Designing an antibody Fv against a gammaproteobacterial RNA-binding protein

A serine near the start of a helix marks this site on an RNA-binding protein from Gammaproteobacteria. Around it lie the rest of that helix, neighboring loops and the start of the chain. All structures and binding effects here came from computation rather than measurement.

Target sequence: MVIMLFNVPADASVDELRDFLAGHGMSDASDLELVPGDGSQPAATFRLPVSASVAETVAEHLKGKVWREHVLGAQALLMTSH

Starting design: VH: QVQLVQSGAEVKKPGSSVKVSCKASGYTSTLYASHWVRQAPGQGLEWIGYIIPSLGLTEYNQKFKDKATITADESTNTAYMELSSLRSEDTAVYYCARDGEDGLYWGQGTLVTVSS VL: DIQMTQSPSTLSASVGDRVTITCSASSSVKDLHWYQQKPGKAPKLLIYTVSNLASGVPARFSGSGSGTEFTLTISSLQPDDFATYYCHQDYKPPWTFGQGTKVEVK

Structure prediction before any mutation:
Amino acid sequence: MVIMLFNVPADASVDELRDFLAGHGMSDASDLELVPGDGSQPAATFRLPVSASVAETVAEHLKGKVWREHVLGAQALLMTSH
Amino acid sequence: QVQLVQSGAEVKKPGSSVKVSCKASGYTSTLYASHWVRQAPGQGLEWIGYIIPSLGLTEYNQKFKDKATITADESTNTAYMELSSLRSEDTAVYYCARDGEDGLYWGQGTLVTVSS
Amino acid sequence: DIQMTQSPSTLSASVGDRVTITCSASSSVKDLHWYQQKPGKAPKLLIYTVSNLASGVPARFSGSGSGTEFTLTISSLQPDDFATYYCHQDYKPPWTFGQGTKVEVK
């Protein structure tokens, strides 16, 4: 399952994202990617080896977490079944 | 490969409680959900709830929220479910299961019998 | 809650038969799994995410469907396939199972 983080620090690196996720119990996260967007709000994506419903619970847990003074948004991307 | 080994069968009196354990071995990841499912004699499967131990998060089927308490000990890779105020209708096989992208991986089951 | 209804509840069949079991959800689900259970044993995963065959499961098993209607098919029933089959949705809590379909010797 893929989770998208919103409002990440604009200068964050993949290594910093990995460390943040590991510090929150998600060291199994893979396919870490920074999404530059159109410049309005930096985002990131990562994959967890869990069901869609568990991924939604993880996303709700991440909403409102603070990373380098940024309050994060999060959403599970339900890209299943093909 | 992950193996889930549950504690042994229990015989309990009405009004008492029971705590069932589920130890995982063979492979450990830092993020997982541990589920509990029951099957009454001759009946189908009912999901009770789960815990994500690394996040300290639980989710319950509302039917069981006043009956079951799910906990975990990450240091021993063990999940627990406590059933309170046991009644005869709580007689069932209780399974633990681990969540994955490709469905549930099950323990062997624990029979809990509630009788006078 | 998403109610899962299986049909038929019991099916009598012979070795070599094509067996079809259906699962109907009360609202749309994106994740549906099929499990096989034999007496005294834990359920065993057969099909995950509608149509993907689990590791070590024979190719005579297949799954299909979308939305609210899903099908498990056994193309040529074998003696090892007499068991009870459950569909399971883990899309929205509470996760629910179908009531089961018992496939028994005719």
């Amino acid at each position: 399952m893929v989770i998208m983080l919103f409002n990440v620090p604009a200068d964050a690196s993949v290594d910093e994202l990995r460390d943040f996720l590991a510090g929150h119990g998600m060291s199994d996260a893979s396919d870490l990617e920074l999404v530059p967007g159109d410049g309005s709000q930096p985002a990131a994506t990562f994959r967890l080896p869990v069901s869609a419903s568990v991924a939604e619970t993880v996303a709700e847990h991440l909403k409102g977490k603070v990373w380098r003074e940024h309050v994060l948004g999060a959403q599970a991307l339900l890209m299943t079944s093909h | 490969q992950v193996q889930l080994v549950q504690s042994g069968a229990e015989v309990k009196k009405p009004g008492s409680s029971v705590k069932v354990s589920c130890k995982a071995s063979g492979y450990t990841s830092t993020l997982y959900a541990s589920h509990w499912v029951r099957q009454a004699p001759g009946q189908g499967l009912e999901w009770i709830g789960y815990i994500i131990p690394s996040l300290g998060l639980t989710e319950y089927n509302q039917k069981f929220k006043d009956k079951a308490t799910i906990t975990a000990d990450e240091s021993t890779n063990t999940a627990y479910m406590e059933l309170s105020s046991l009644r005869s209708e709580d007689t069932a096989v209780y399974y633990c299961a681990r969540d994955g992208e490709d469905g549930l991986y099950w323990g062997q089951g624990t029979l809990v019998t509630v009788s006078s | 809650d998403i109610q899962m209804t299986q049909s038929p509840s019991t099916l009598s069949a012979s070795v070599g038969d094509r067996v079809t079991i259906t699962c109907s959800a009360s609202s749309s689900v994106k994740d549906l799994h099929w499990y096989q259970q034999k007496p005294g044993k834990a359920p065993k995963l057969l099909i995950y995410t509608v149509s993907n065959l689990a590791s070590g499961v024979p190719a005579r098993f297949s799954g299909s469907g979308s939305g609210t209607e899903f099908t498990l098919t056994i193309s040529s029933l074998q003696p090892d396939d007499f068991a009870t089959y459950y569909c399971h949705q883990d899309y929205k809590p509470p996760w629910t199972f179908g009531q089961g379909t018992k496939v028994e010797v005719k």

Numbering runs sequentially along each chain. Binder residues carry the prefix VH or VL; all others belong to the target. Each round began from the best design so far and was compared with it.

Round 1. VH G100S altered a glycine that grazed target V50 and S51, and VL D31Y an aspartate that grazed A52. The pair was expected to help and was kept. VH S100 made a backbone hydrogen bond with S51, while VL Y31 lay against A52, S53, E56 and L78 and hydrogen-bonded to E56. The ring plausibly covered surface that aspartate could not, though either mutation may have contributed.

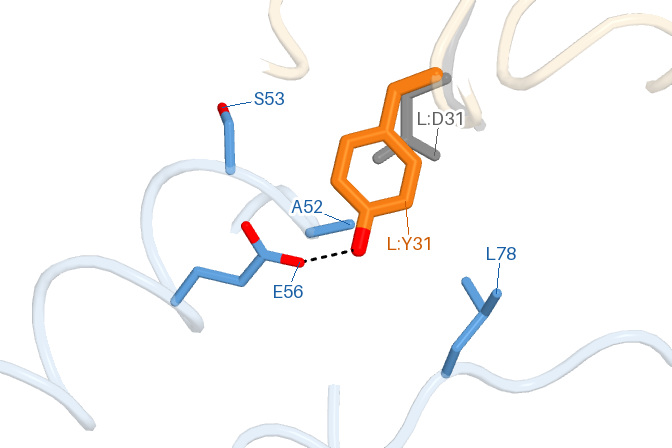
VL D31Y beside target A52, S53, E56 and L78, with the old side chain gray, the new one orange and target residues blue. These views use one predicted model apiece and draw its polar contacts as dashes; the text follows the consensus of the predictions, so the two can differ.

Round 2. VH L55A shortened a leucine resting on target G25 and H61, and VL D90G removed a side chain hydrogen-bonded to S53. The predicted effect was negative. The alanine only brushed H24 and H61, the glycine held S53 through backbone alone, and VL Y31 lost E56. Trimming both side chains probably left the interface less well filled.

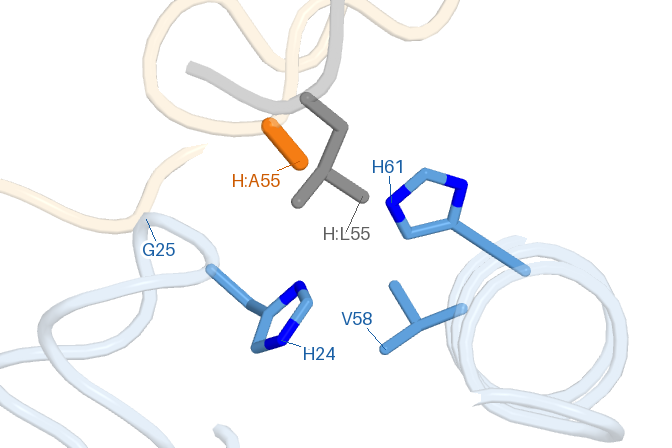
VH L55A with target H24, G25, V58 and H61.

Round 3. VH A33F enlarged an alanine that sat against target V54. This was computed to be unfavorable. The ring reached S53, V54 and T57, but hydrogen bonds were lost, including VH Y50 to T57 and VH D99 to the S51 backbone. Its bulk likely pushed neighbors out of position.

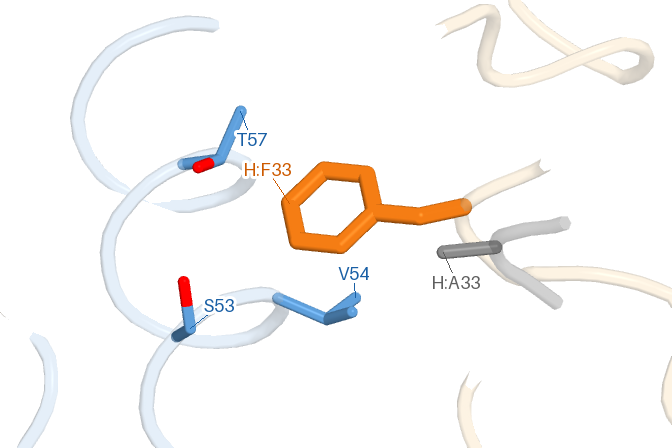
VH A33F with target S53, V54 and T57.

Round 4. VH T30N and E101K came with VL Y31L and D90H. VH T30 had bonded to target S27 and D28, and VH E101 to M1 and, by a salt bridge, R47. VL Y31 had covered A52, S53, E56 and L78, and VL D90 had bonded to S53. By the model, the result was far less likely to bind. The asparagine kept its bonds and the histidine a backbone bond, but the leucine retained only A52 and the lysine lost M1 and R47. Placing positive charge near an arginine is one plausible cause.

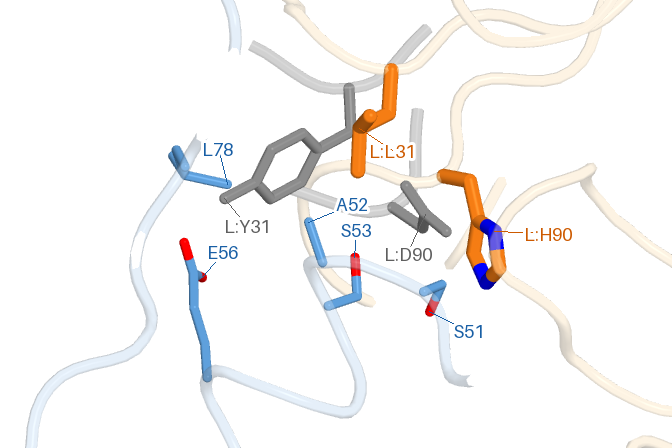
VL Y31L and D90H with target S51, A52, S53, E56 and L78.

Round 5. VL W95Q replaced a tryptophan lying against target S53. It was predicted to be helpful and was carried forward. Glutamine hydrogen-bonded to S53, and VH Y50 and I52 settled onto V54, although the bonds from VH S100 to S51 and VL Y31 to E56 disappeared. A slimmer side chain may have let the helix seat better.

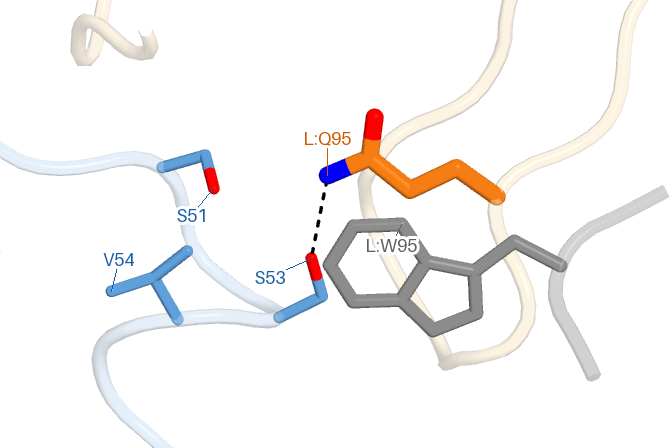
VL W95Q with target S51, S53 and V54.

Round 6. VH L55Y and L57G changed leucines that both leaned on target H61, the first also on V58. VH S100P and VL K92R changed residues lightly touching P49 to S51, and S53 and E56, respectively. The combination was expected to hurt badly. No reliable binding pose emerged, so contacts cannot explain the result.

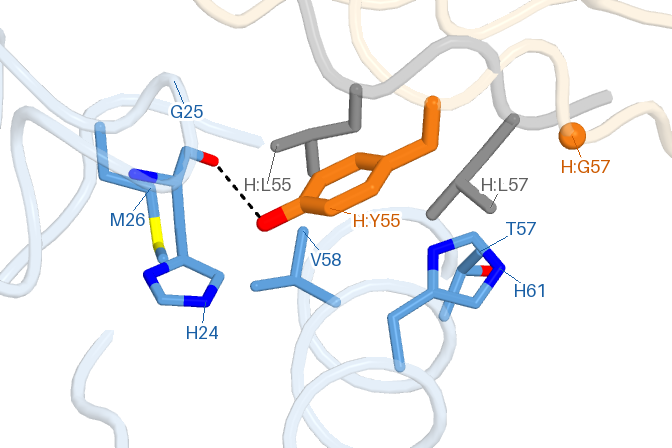
VH L55Y and L57G with target H24, G25, M26, T57, V58 and H61.

Round 7. VH T30I, Y50F and S54F removed hydroxyls from residues bonded to target S27, T57 and G25, respectively. VL D90E lengthened an aspartate beside S51 and S53. The set was predicted to be harmless, with no clear gain, and was set aside. The isoleucine lost contact, VH F50 lay along the helix, VH F54 covered G25 and M26, and the glutamate bonded to S51 and S53. Gains and losses may have canceled.

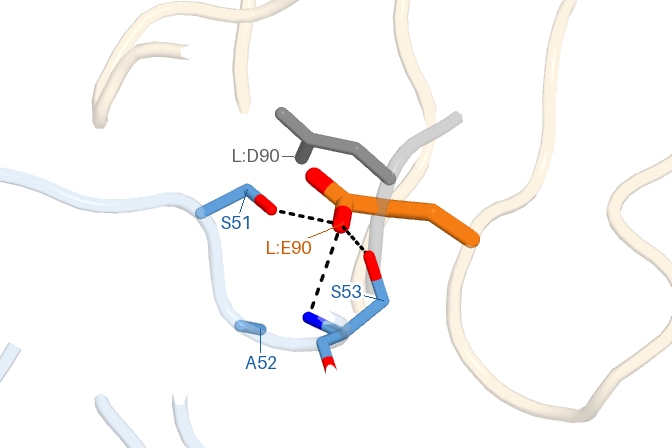
VL D90E with target S51, A52 and S53.

Round 8. VH S100P, now alone, replaced a serine that skimmed target P49, V50 and S51. The model made binding less likely. Proline only brushed P49, and neighboring VH D99 lost V54 and its bond to the S51 backbone. Proline restricts backbone shape, so it probably distorted this loop.

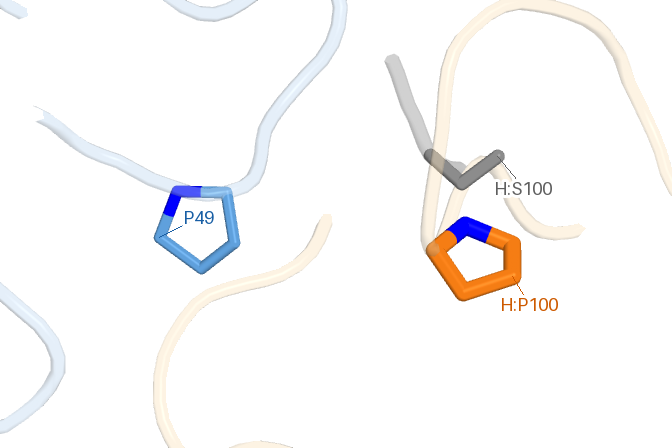
VH S100P with target P49.

Round 9. VL V29I changed a valine with no stable target contact, and VL Q95L a glutamine bonded to target S53. The predicted effect was positive, and both stayed. The isoleucine remained out of contact, the leucine rested on S53, and VL Y31 gained L78. A hydrogen bond at VL 95 thus seemed optional, although the contacts do not clearly explain the gain.

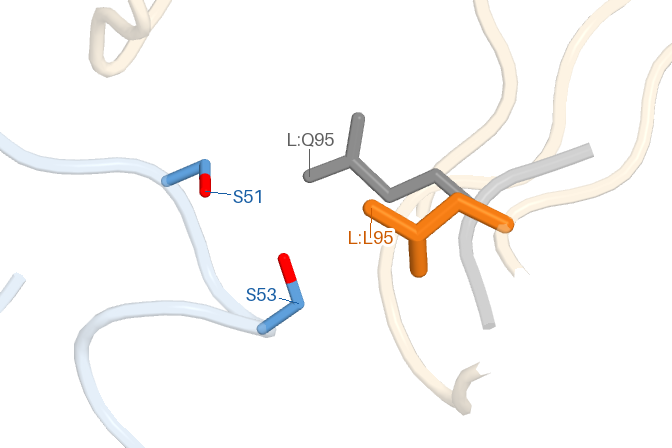
VL Q95L with target S51 and S53.

Round 10. VH S100T altered the serine skimming target P49 to S51. VL Y31S removed a ring that covered M1, A52 and L78 and bonded to the M79 backbone. The pair was computed to be neutral and was not kept. Both new residues made only glancing contact, but VH Y50 gained a bond to S53 and VH E59 one to T57, perhaps offsetting the missing ring.

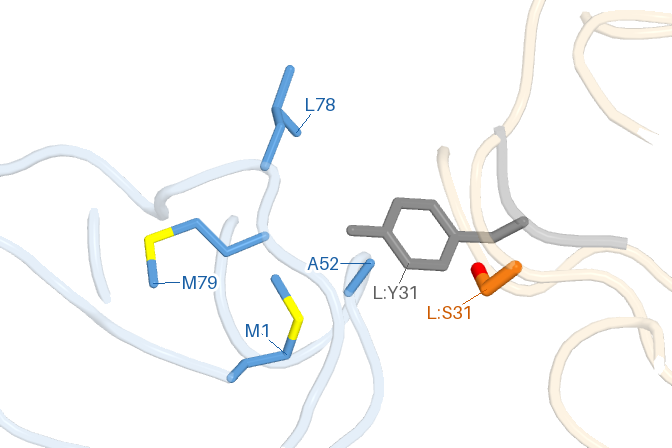
VL Y31S with target M1, A52, L78 and M79.

Round 11. VH T30K replaced a threonine hydrogen-bonded to target S27 and D28. It was expected neither to help nor to hurt, so threonine stayed. Lysine kept only the backbone bond to D28 and formed no salt bridge. The threonine's side-chain bonds apparently contributed little.

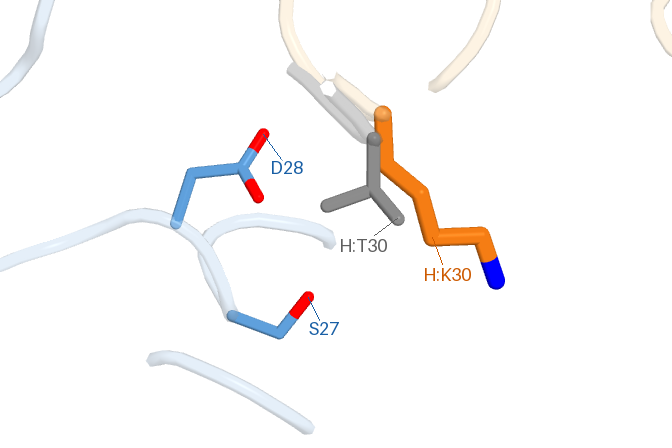
VH T30K with target S27 and D28.

Round 12. VL Y91L replaced a tyrosine against target L78, and VL L95F a leucine against S53. Together they were computed to be strongly unfavorable. VL L91 scarcely reached L78, and although VL F95 still touched S53, VH A33 lost V54 and VH Y50 its bond to the S53 backbone. Lost cover on L78, renewed aromatic bulk at VL 95, or both could be responsible.

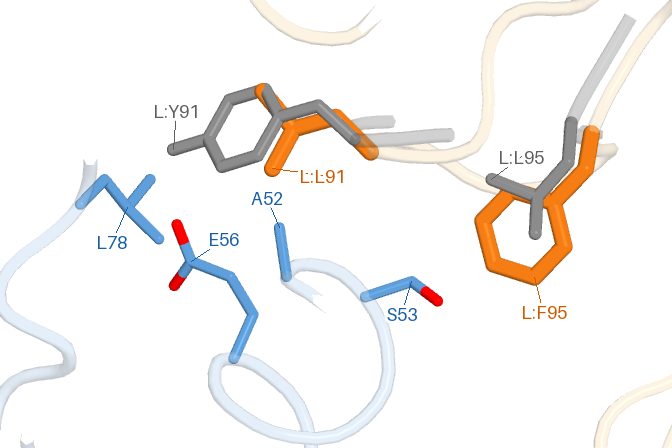
VL Y91L and L95F with target A52, S53, E56 and L78.

Round 13. VH S29E and S100Y enlarged serines that lightly touched target D28 and P49 to S51, respectively. Predicted binding was about unchanged, and neither was adopted. Both larger residues still only grazed the target, while VH E101 gained packing on M1. The added atoms probably pointed away from the interface.

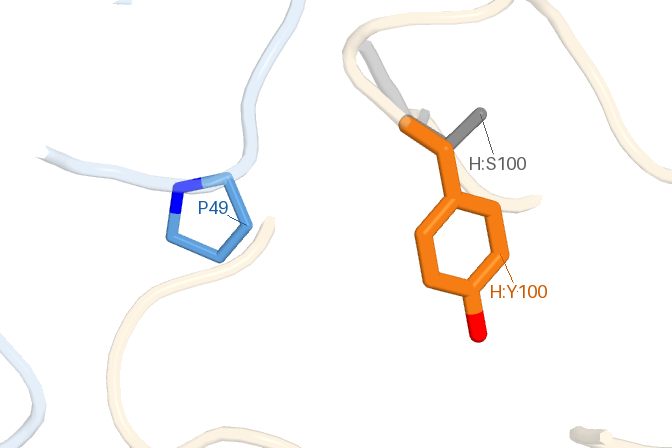
VH S100Y with target P49.

Round 14. VH Y50H changed a tyrosine touching target S53, V54 and T57, and VL Y91S the tyrosine on L78. The pair was predicted to be harmful. Histidine kept only a faint contact with T57, and serine no longer reached L78. Both replacements were likely too short to cover what the tyrosines had.

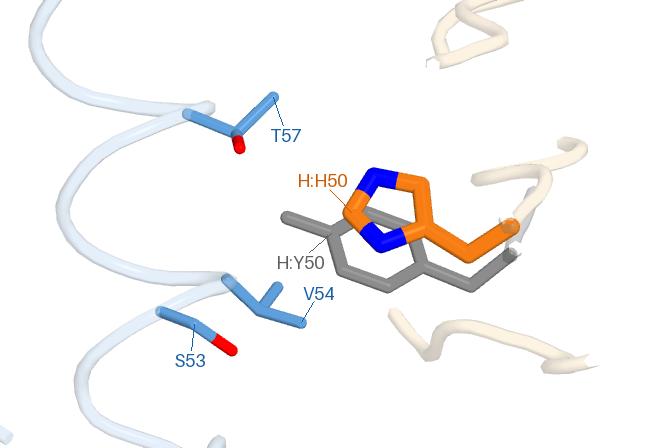
VH Y50H with target S53, V54 and T57.

Round 15. VH L31Y enlarged a leucine against target M26 and L48, with its backbone bonded to D28. VH D99N neutralized an aspartate that bonded to S51 and touched V54. The predicted effect was sharply negative. The complex had no dependable pose, leaving crowding at VH 31 and altered hydrogen bonding at VH 99 as guesses.

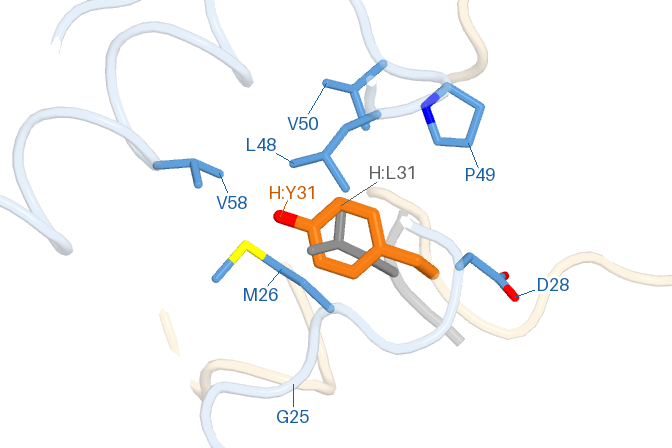
VH L31Y with target G25, M26, D28, L48, P49, V50 and V58.

Round 16. VL K30S shortened a lysine that brushed target M79, T80 and S81, and VL P93L replaced a proline without stable contact. This design was more likely to bind, by the model, and became the best design so far. Serine bonded to the M79 and S81 backbones, leucine took over packing on S53 from VL L95, and VH E59 engaged T57. The short hydroxyl and the added nonpolar cover may each have helped.

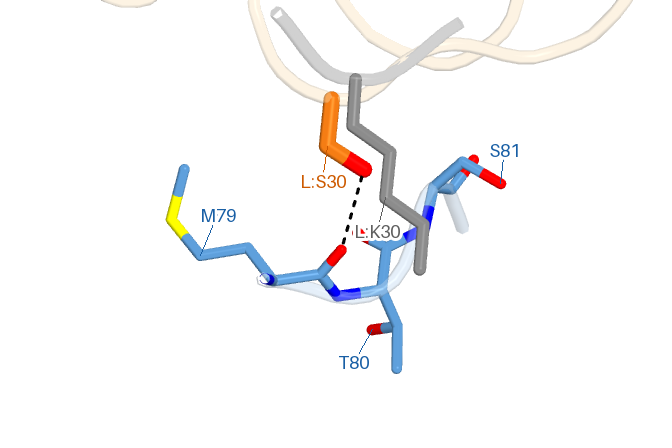
VL K30S with target M79, T80 and S81.

Round 17. VH S29L, L31N and I52Y came with VL L95Q. VH S29 had bonded to target D28, VH L31 had touched M26 and D28, VH I52 had rested on V54 and T57, and VL L95 had only brushed S53. The set was computed to be favorable and was retained. VH L29 left the interface and VH T30 lost its bonds, but VH N31 bonded to D28. VH Y52 spread across V50, V54 and V58, and VL Q95 bonded to S51 and S53. An aromatic ring suits such a valine patch, though no mutation was tested separately here.

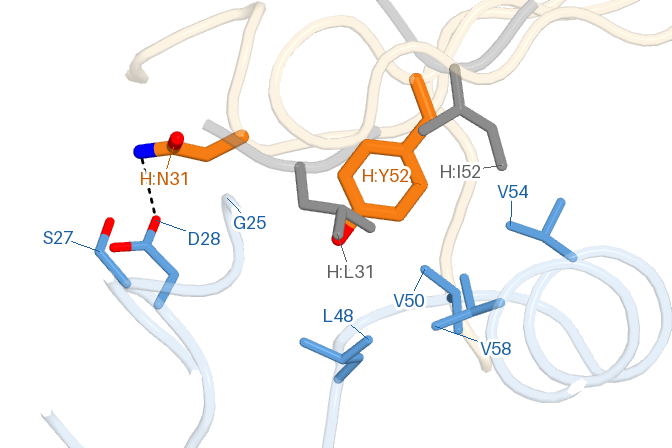
VH L31N and I52Y with target G25, S27, D28, L48, V50, V54 and V58.

Round 18. VH Y32L replaced a tyrosine on target P49, and VH D99G removed the aspartate that bonded to S51 and touched V50 and V54. These were expected to hurt. Leucine kept P49, but glycine lost the aspartate's contacts, and VH S100 lost its backbone bond to S51. The missing aspartate seems the likelier cause.

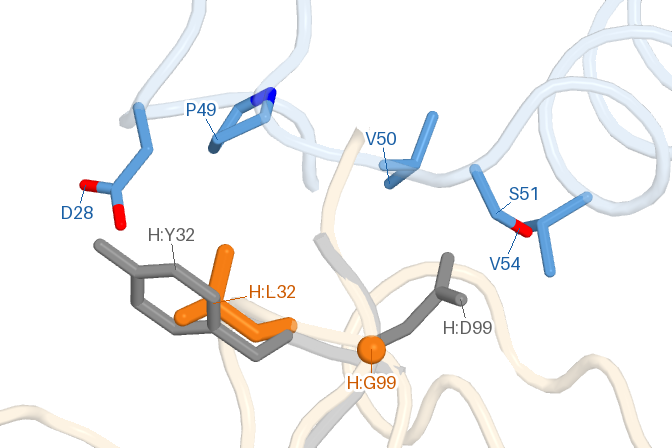
VH D99G and Y32L with target D28, P49, V50, S51 and V54.

The best design overall came from round 17 and was predicted to be far more likely to bind than the start, with a confidently modelled interface. It carried VH S29L, L31N, I52Y and G100S, and VL V29I, K30S, D31Y, P93L and W95Q.

Final design: VH: QVQLVQSGAEVKKPGSSVKVSCKASGYTLTNYASHWVRQAPGQGLEWIGYIYPSLGLTEYNQKFKDKATITADESTNTAYMELSSLRSEDTAVYYCARDSEDGLYWGQGTLVTVSS VL: DIQMTQSPSTLSASVGDRVTITCSASSSISYLHWYQQKPGKAPKLLIYTVSNLASGVPARFSGSGSGTEFTLTISSLQPDDFATYYCHQDYKLPQTFGQGTKVEVK

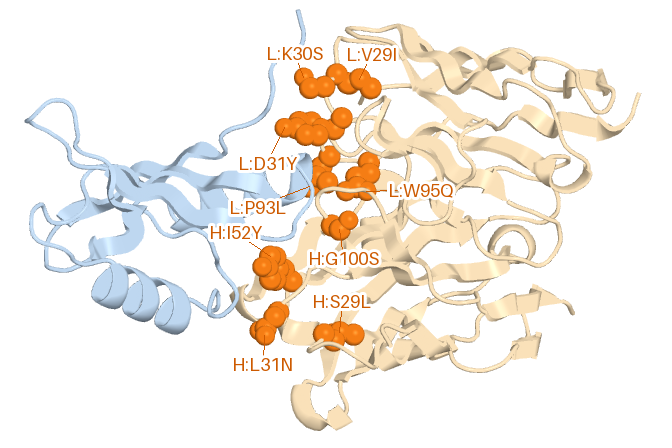
The final complex, with the target pale blue, the binder pale orange and side chains that differ from the start as orange spheres.

The predictions favor polar partners for target S51 and S53, supplied by VH D99 and VL D90 and Q95, although leucine also served at VL 95. Along the helix, they favor a small residue at VH 33, aromatic rings at VH 50 and 52 over the valines, and leucines at VH 55 and 57 near V58 and H61. At the edges, they favor acidic VH E101 facing R47, polar VH N31 facing D28, VL Y91 on L78 and a short hydroxyl at VL 30 for the M79 and S81 backbones. VL Y31 added broad cover but appeared replaceable, and VH 30 tolerated varied side chains.

The predictions disfavor phenylalanine at VH 33, proline at VH 100 and tryptophan at VL 95, each tested singly. Charge reversal at VH 101, loss of the aspartate at VH 99 and smaller residues at VL 91 also look worth avoiding, though that evidence came only from combined mutations.